Designing a minibinder against a minor capsid protein

Target, minor capsid protein: MSVKVTIKLDKTKISNLEKASQKAFEMTVEAVLSDIKTSAVVPKDTGELERSGFVDTSQIKNMIASIVFDTPYARRLYWHPEFNFRTDKNINAQGKWMQMYLDGDKQKFIKETYMNFLKMLSKGLIK

Starting binder: DDLKRLVAIFAGIILINVRINPRLRRRARRVARRAERGEISAEEALRALKSILKESADDDDDDDVDDVRNALVSLLAKILEQEQ

A model of the two together, with the target as the first chain:
Amino acid sequence: MSVKVTIKLDKTKISNLEKASQKAFEMTVEAVLSDIKTSAVVPKDTGELERSGFVDTSQIKNMIASIVFDTPYARRLYWHPEFNFRTDKNINAQGKWMQMYLDGDKQKFIKETYMNFLKMLSKGLIK
Amino acid sequence: DDLKRLVAIFAGIILINVRINPRLRRRARRVARRAERGEISAEEALRALKSILKESADDDDDDDVDDVRNALVSLLAKILEQEQ
Repeated sequence: MSVKVTIKLDKTKISNLEKASQKAFEMTVEAVLSDIKTSAVVPKDTGELERSGFVDTSQIKNMIASIVFDTPYARRLYWHPEFNFRTDKNINAQGKWMQMYLDGDKQKFIKETYMNFLKMLSKGLIK
Repeated sequence: DDLKRLVAIFAGIILINVRINPRLRRRARRVARRAERGEISAEEALRALKSILKESADDDDDDDVDDVRNALVSLLAKILEQEQ
């Protein structure tokens, strides 16, 4: 076979992999927020708590992102799962509505979602 | 240094992939921390991260997760070959 130049992974490919990994993570956290809302787990009366949810990506370069529900009463509802939440609007309304993503059944969703986005965004780098 | 940058990139990817396995997650965090502190070389860190990624295989991973894991392992192997 003809000899090819032995080329290390160049700086452009490293930068593209870094950008793809960060973007895939950002997209994954947005998908988690969407999955939380479509799972009907957020306590809902007027919908203000659910609408307050957003993703903070200010530290994405460190692979840190936060999902924030920002109302005066969010913390009380989150930390009191023993409350009786109405279920006529969100059928699965509960406290600790993000816990299943931190240490429960939804961690697999995060793994699958991230790897799928990473595959899509890093096409040509990781075949 | 390119290898140190690669350690950070792969550690980030791997920590998400091993999220459901506390033992592998602890190992990956330790590898990343030691590499950041200079306690192990970037090459040693990449070898450890490759091993952790291989161990993260789960029988009920879907095909897309398997494909990405295998591709990342292969990429790490090629990077480590080039550092001979």

All complexes described here are modelled, and all binding outcomes are predictions rather than measurements.

Step 1. The sequence containing F to W at position 10, I to R at position 13 and D to Q at position 61 is predicted to bind far more loosely than the parent, the best design so far. In the parent, F10 touches target L17, I13 sits against target S21, Y114 and L118, and D61 pairs with target K108 and K111. The variant has no reliable placement. Putting a charge into the largely nonpolar site at 13 is a plausible cause, though not an isolated one.

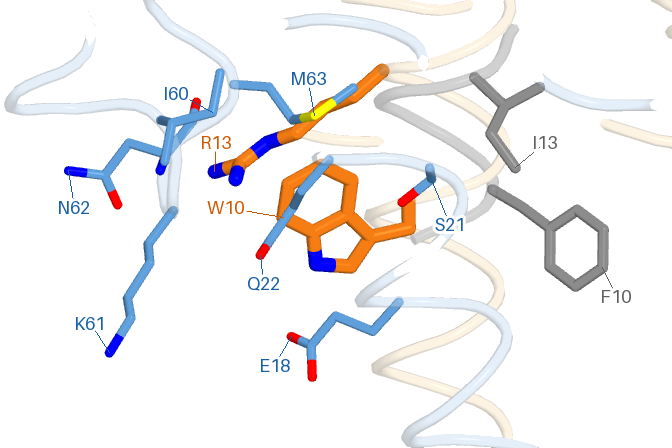
I to R at 13 and F to W at 10, overlaid on the parent's pose near target E18, S21 and M63, with old side chains gray, new ones orange and target residues blue. Dashes in these pictures mark polar contacts in a single prediction; the description keeps to bonds found in a majority of the models.

Step 2. I'd call I to Y at position 13, R to L at position 19 and D to S at position 61 a heavy loser for predicted binding. The parent's R19 hydrogen-bonds to target Q107 and the backbone of target Y101, which a leucine side chain cannot do. Tyrosine may also crowd the site at 13, but the model settles on no pose that could tell us.

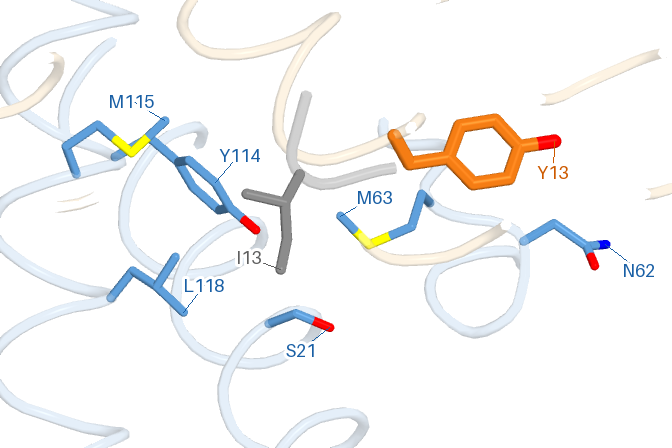
I to Y at 13, overlaid on the parent's pose beside target S21, Y114 and L118.

Step 3. With R to T at position 5, D to A at position 61 and E to A at position 83, the binder is expected to fall far behind the parent. R5 forms a salt bridge with target E18 and lies along target I14 and S15, while E83 has no lasting contact. The variant's placement is uncertain; losing the charge pairs at 5 and 61 may be why.

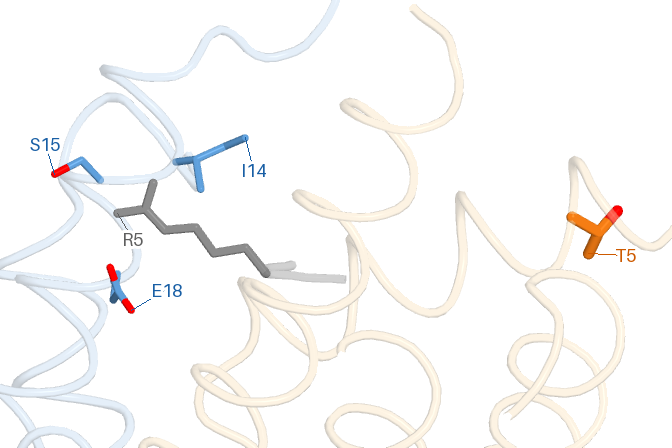
R to T at 5, overlaid on the parent's pose near target I14, S15 and E18.

Step 4. We change I to D at position 20, and the predicted outcome is a large improvement. Both side chains rest against target Q107. Elsewhere, binder D61 loses its bridge to target K108, and binder R69 is no longer close to the like charge of target K111. An acid probably suits this lysine-rich neighborhood better than a hydrocarbon, although D20 shows no salt bridge here. This design becomes the parent.

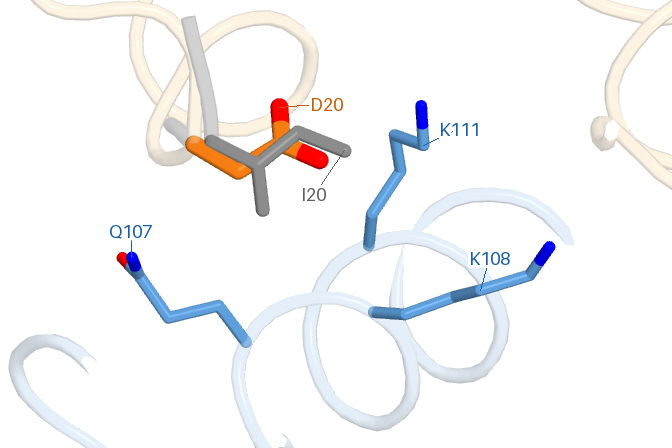
I to D at 20, with target Q107, K108 and K111.

Step 5. The sequence containing I to K at position 16, L to A at position 72 and Q to P at position 82 binds much more loosely in the prediction. In the parent, I16 meets target F25 and Y114, L72 meets target I126, and Q82 only grazes target T6, I7 and K8. No dependable pose emerges. Charging one hydrophobic contact, trimming another and placing proline in a helix could each contribute.

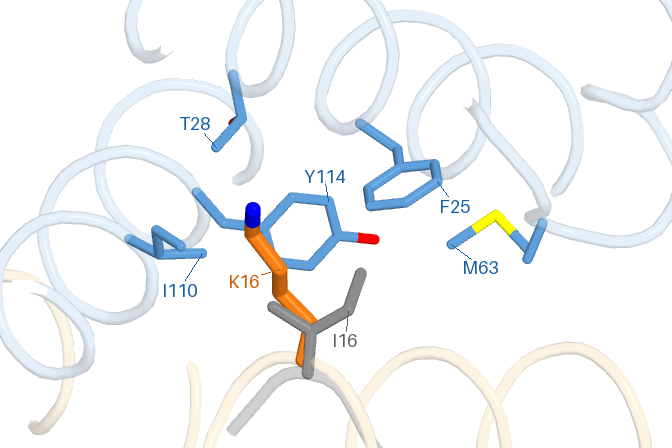
I to K at 16, overlaid on the parent's pose near target F25, I110 and Y114.

Step 6. I'd call I to W at position 79 a loser for predicted binding, by a wide margin. I79 lies against target L9, whereas the tryptophan variant cannot be placed with confidence. This change stands alone, so we can infer that the site suits a branched aliphatic side chain better than a broad ring.

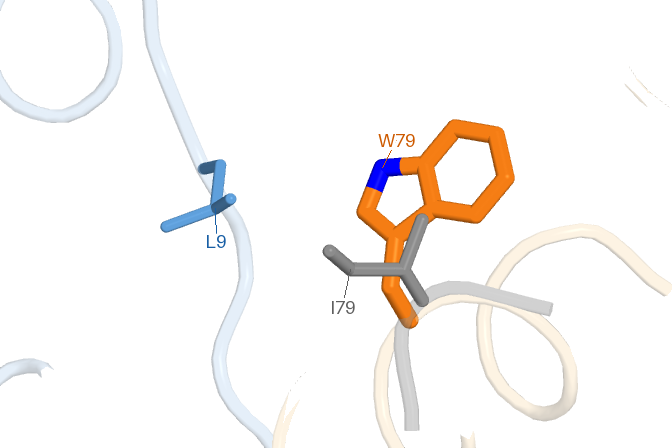
I to W at 79, overlaid on the parent's pose beside target L9.

Step 7. With A to V at position 71, the binder is expected to underperform the parent badly. A71 touches target I126, and with valine the pose becomes uncertain. The helices' approach to the target may leave room for little more than a methyl group here; valine is also a poorer helix former.

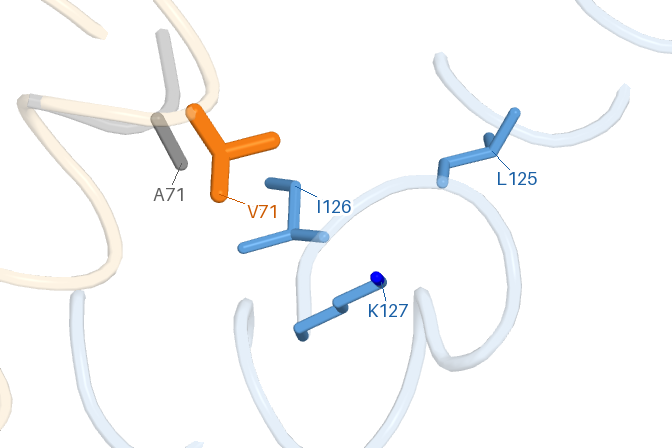
A to V at 71, with target L125, I126 and K127.

Step 8. We change I to V at position 9, and computed binding declines sharply. V9 keeps the contacts of I9 with target L17 and E18. However, binder R19 loses its hydrogen bond to target Q107, and binder R69 again approaches target K111. The shorter side chain may seat the helix less snugly, but the local contacts do not explain so large a drop.

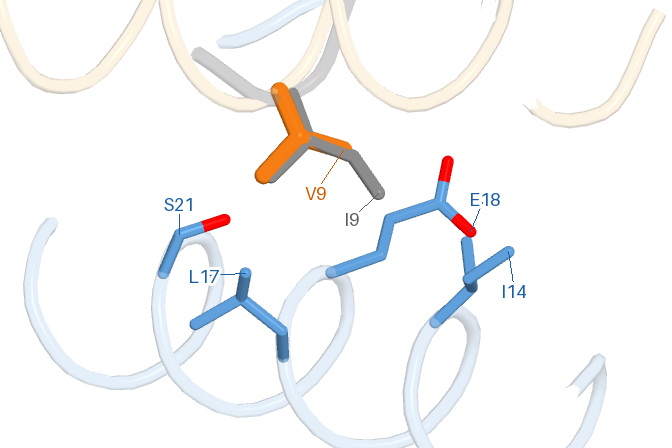
I to V at 9, with target I14, L17, E18 and S21.

Step 9. The sequence containing I to T at position 9, V to L at position 68 and L to A at position 75 is modelled as a far looser binder. In the parent, V68 rests on target M115 and K119, and L75 just brushes target L125. The variant finds no convincing pose. Threonine is short like valine and also polar, so step 8 makes position 9 a suspect.

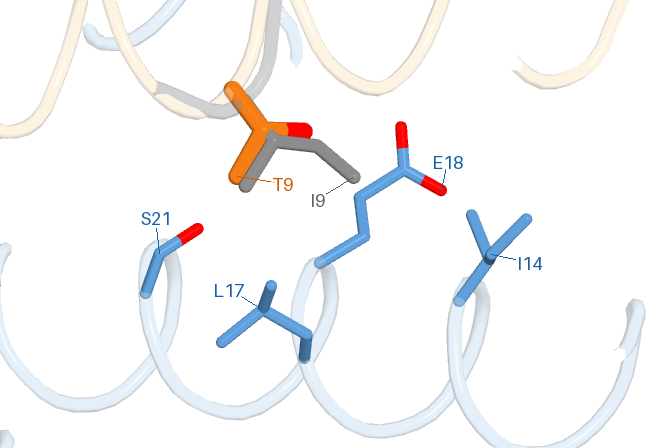
I to T at 9, overlaid on the parent's pose near target L17 and E18.

Step 10. I'd call F to W at position 10, I to W at position 16 and R to Y at position 19 a decisive loser for predicted binding. The parent's contacts from these positions, including target L17, F25 and Y101, give way to an unresolved complex. So much ring bulk may crowd the interface, but we cannot apportion the blame.

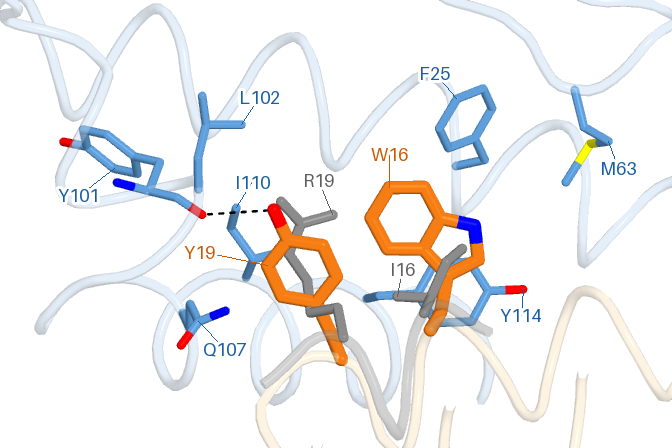
I to W at 16 and R to Y at 19, with target F25, Y101, Q107 and Y114.

Step 11. With R to K at position 5, the binder is expected to trail far behind the parent. R5 lies on target I14 and pairs with target E18; the lysine variant has no trustworthy pose. Charge alone seems insufficient, and arginine's reach and flat, hydrogen-bonding end group may matter. That reading also fits threonine in step 3.

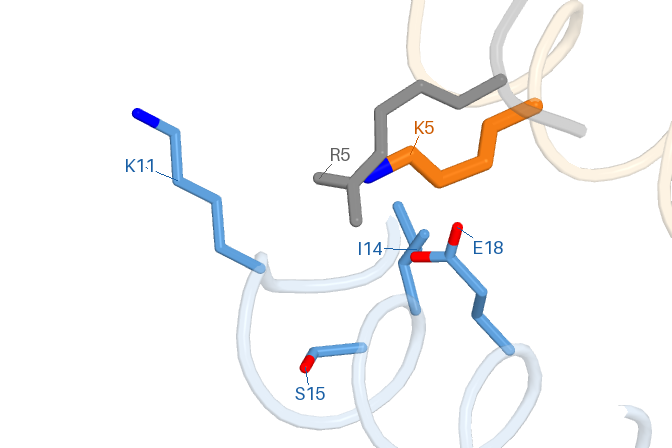
R to K at 5, with target I14, S15 and E18.

Step 12. We change G to R at position 12, and predicted binding stays about the same. G12 hardly reaches target M63, while R12 lies against it and hydrogen-bonds to the backbone of target K61. Binder R19 also gains a backbone hydrogen bond to target Q107. Added contacts need not pay, perhaps because ordering a flexible side chain has a cost. We keep the parent.

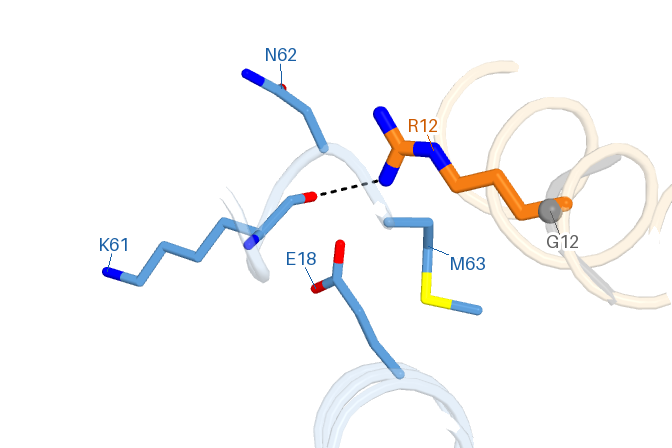
G to R at 12, with target K61, N62 and M63.

Step 13. The sequence containing L to F at position 6, R to W at position 19 and D to V at position 60 is predicted to bind much more loosely. F6 keeps target I14 but loses target L9. W19 still bonds to the backbone of target Y101 and adds target L102, yet its hydrogen bond to target Q107 now comes from the backbone only. V60 loses D60's backbone bond to target K108. Binder D20 gains a bridge to target K111 as binder D61 switches from that lysine to target K108. The losses apparently outweigh the gains.

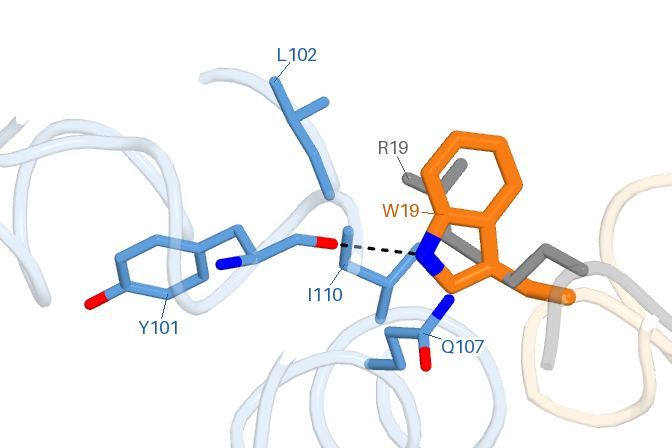
R to W at 19, with target Y101, L102, Q107 and I110.

Step 14. I'd call G to M at position 12, I to Y at position 16 and D to Q at position 20 a severe loser for predicted binding. The variant lacks a settled pose. Position 12 has already tolerated a long side chain, so suspicion falls on the ring facing target F25 and Y114, or on the charge removed beside target Q107.

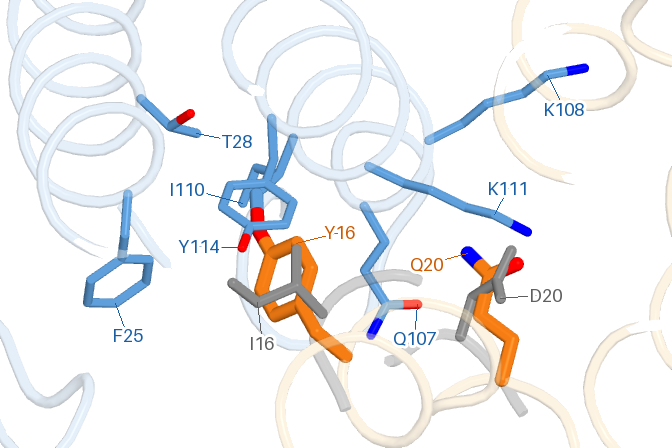
I to Y at 16 and D to Q at 20, with target F25, Q107, K111 and Y114.

Step 15. With D to N at position 20, D to W at position 61 and V to H at position 65, the binder is expected to do far worse than the parent. There, D61 pairs with target K111, and V65 touches target E112 and M115. The new complex is poorly defined. Removing acids near the target's lysines may hurt, as may putting a polar ring at 65.

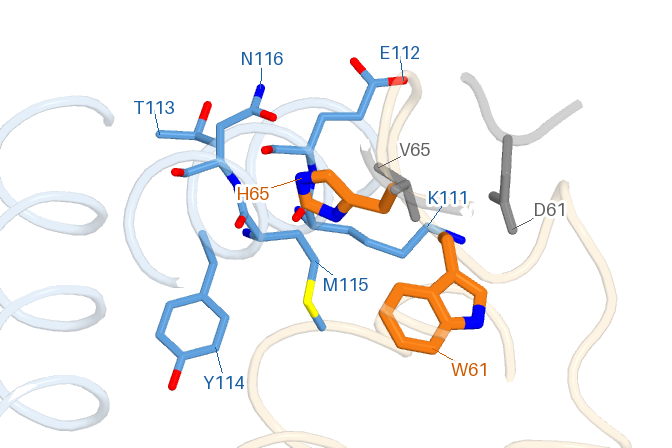
V to H at 65 and D to W at 61, overlaid on the parent's pose near target K111, E112 and M115.

Step 16. We change D to G at position 67, and the modelled outcome is a steep decline. D67 forms a salt bridge with target K119; G67 makes no steady contact, and the binder shifts on the target. Beyond the lost bridge, glycine's flexibility may loosen this helix.

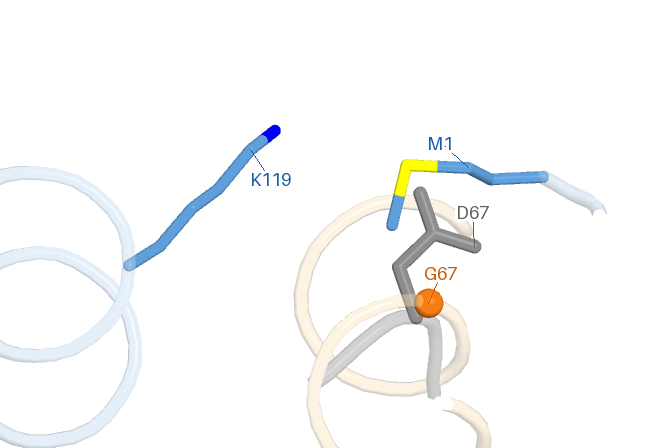
D to G at 67, with target M1 and K119.

Step 17. The sequence containing N to S at position 17, D to N at position 62 and V to I at position 68 is predicted to bind more tightly. S17 stays on target M115, and I68 stays on target M115 and K119. N62 removes a like-charge encounter with target E112. Binder L72 now reaches target L118, D20 pairs with target K111, and R19 adds a backbone bond to target Q107. Less repulsion and fuller packing may both help, but no change is tested alone. Binder D64 and D67 lose their bridges to target K119, suggesting that step 16 reflects glycine more than the missing bridge. All three changes are kept.

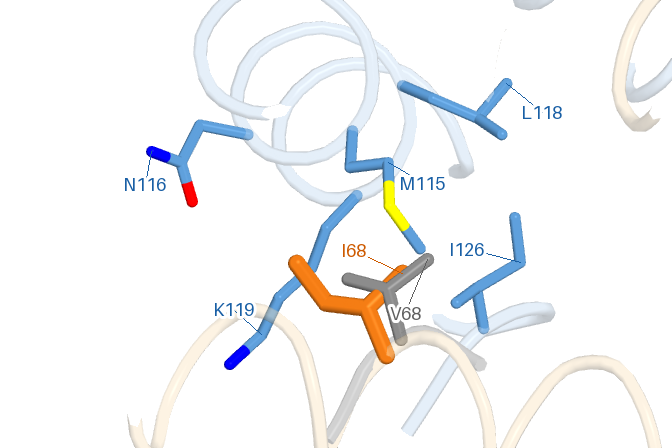
V to I at 68, with target M115, L118, K119 and I126.

The best design combines steps 4 and 17, carrying S17, D20, N62 and I68. Its modelled interface is confident, and it is predicted to bind far better than the start.

Final binder: DDLKRLVAIFAGIILISVRDNPRLRRRARRVARRAERGEISAEEALRALKSILKESADDDDNDDVDDIRNALVSLLAKILEQEQ

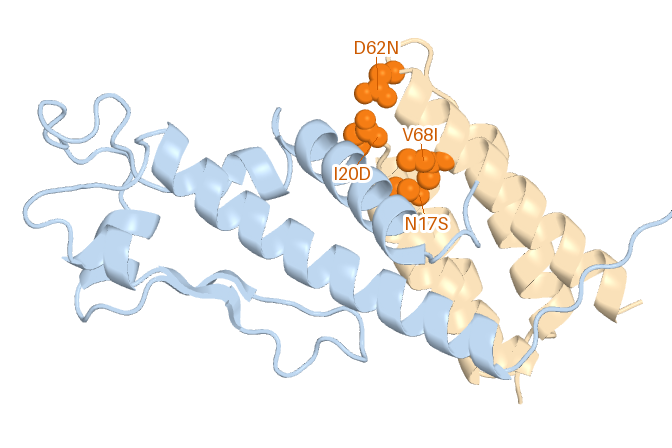
The whole final complex, with the target pale blue, the binder pale orange and side chains that differ from the start as orange spheres.

The predictions favor a closely fitted nonpolar face. On the binder's first helix, L6, I9, F10, I13 and I16 cover target L9, I14, L17, F25, Y114 and L118. On its fourth, V65, I68, A71, L72 and I79 cover target M115, L118, I126 and L9. Single changes support isoleucine at 9 and 79 and a small residue at 71; evidence for the rest comes from contacts and combined changes.

Around this face, the predictions favor arginine at binder position 5 for target E18, and acids at 20 and 61 for target K108 and K111. They also lean toward arginine at 19 for target Y101 and Q107, and a neutral residue at 62 beside target E112. They argue against bulkier rings or new charges in the packed sites, glycine at 67, and assuming that a conservative substitution is harmless.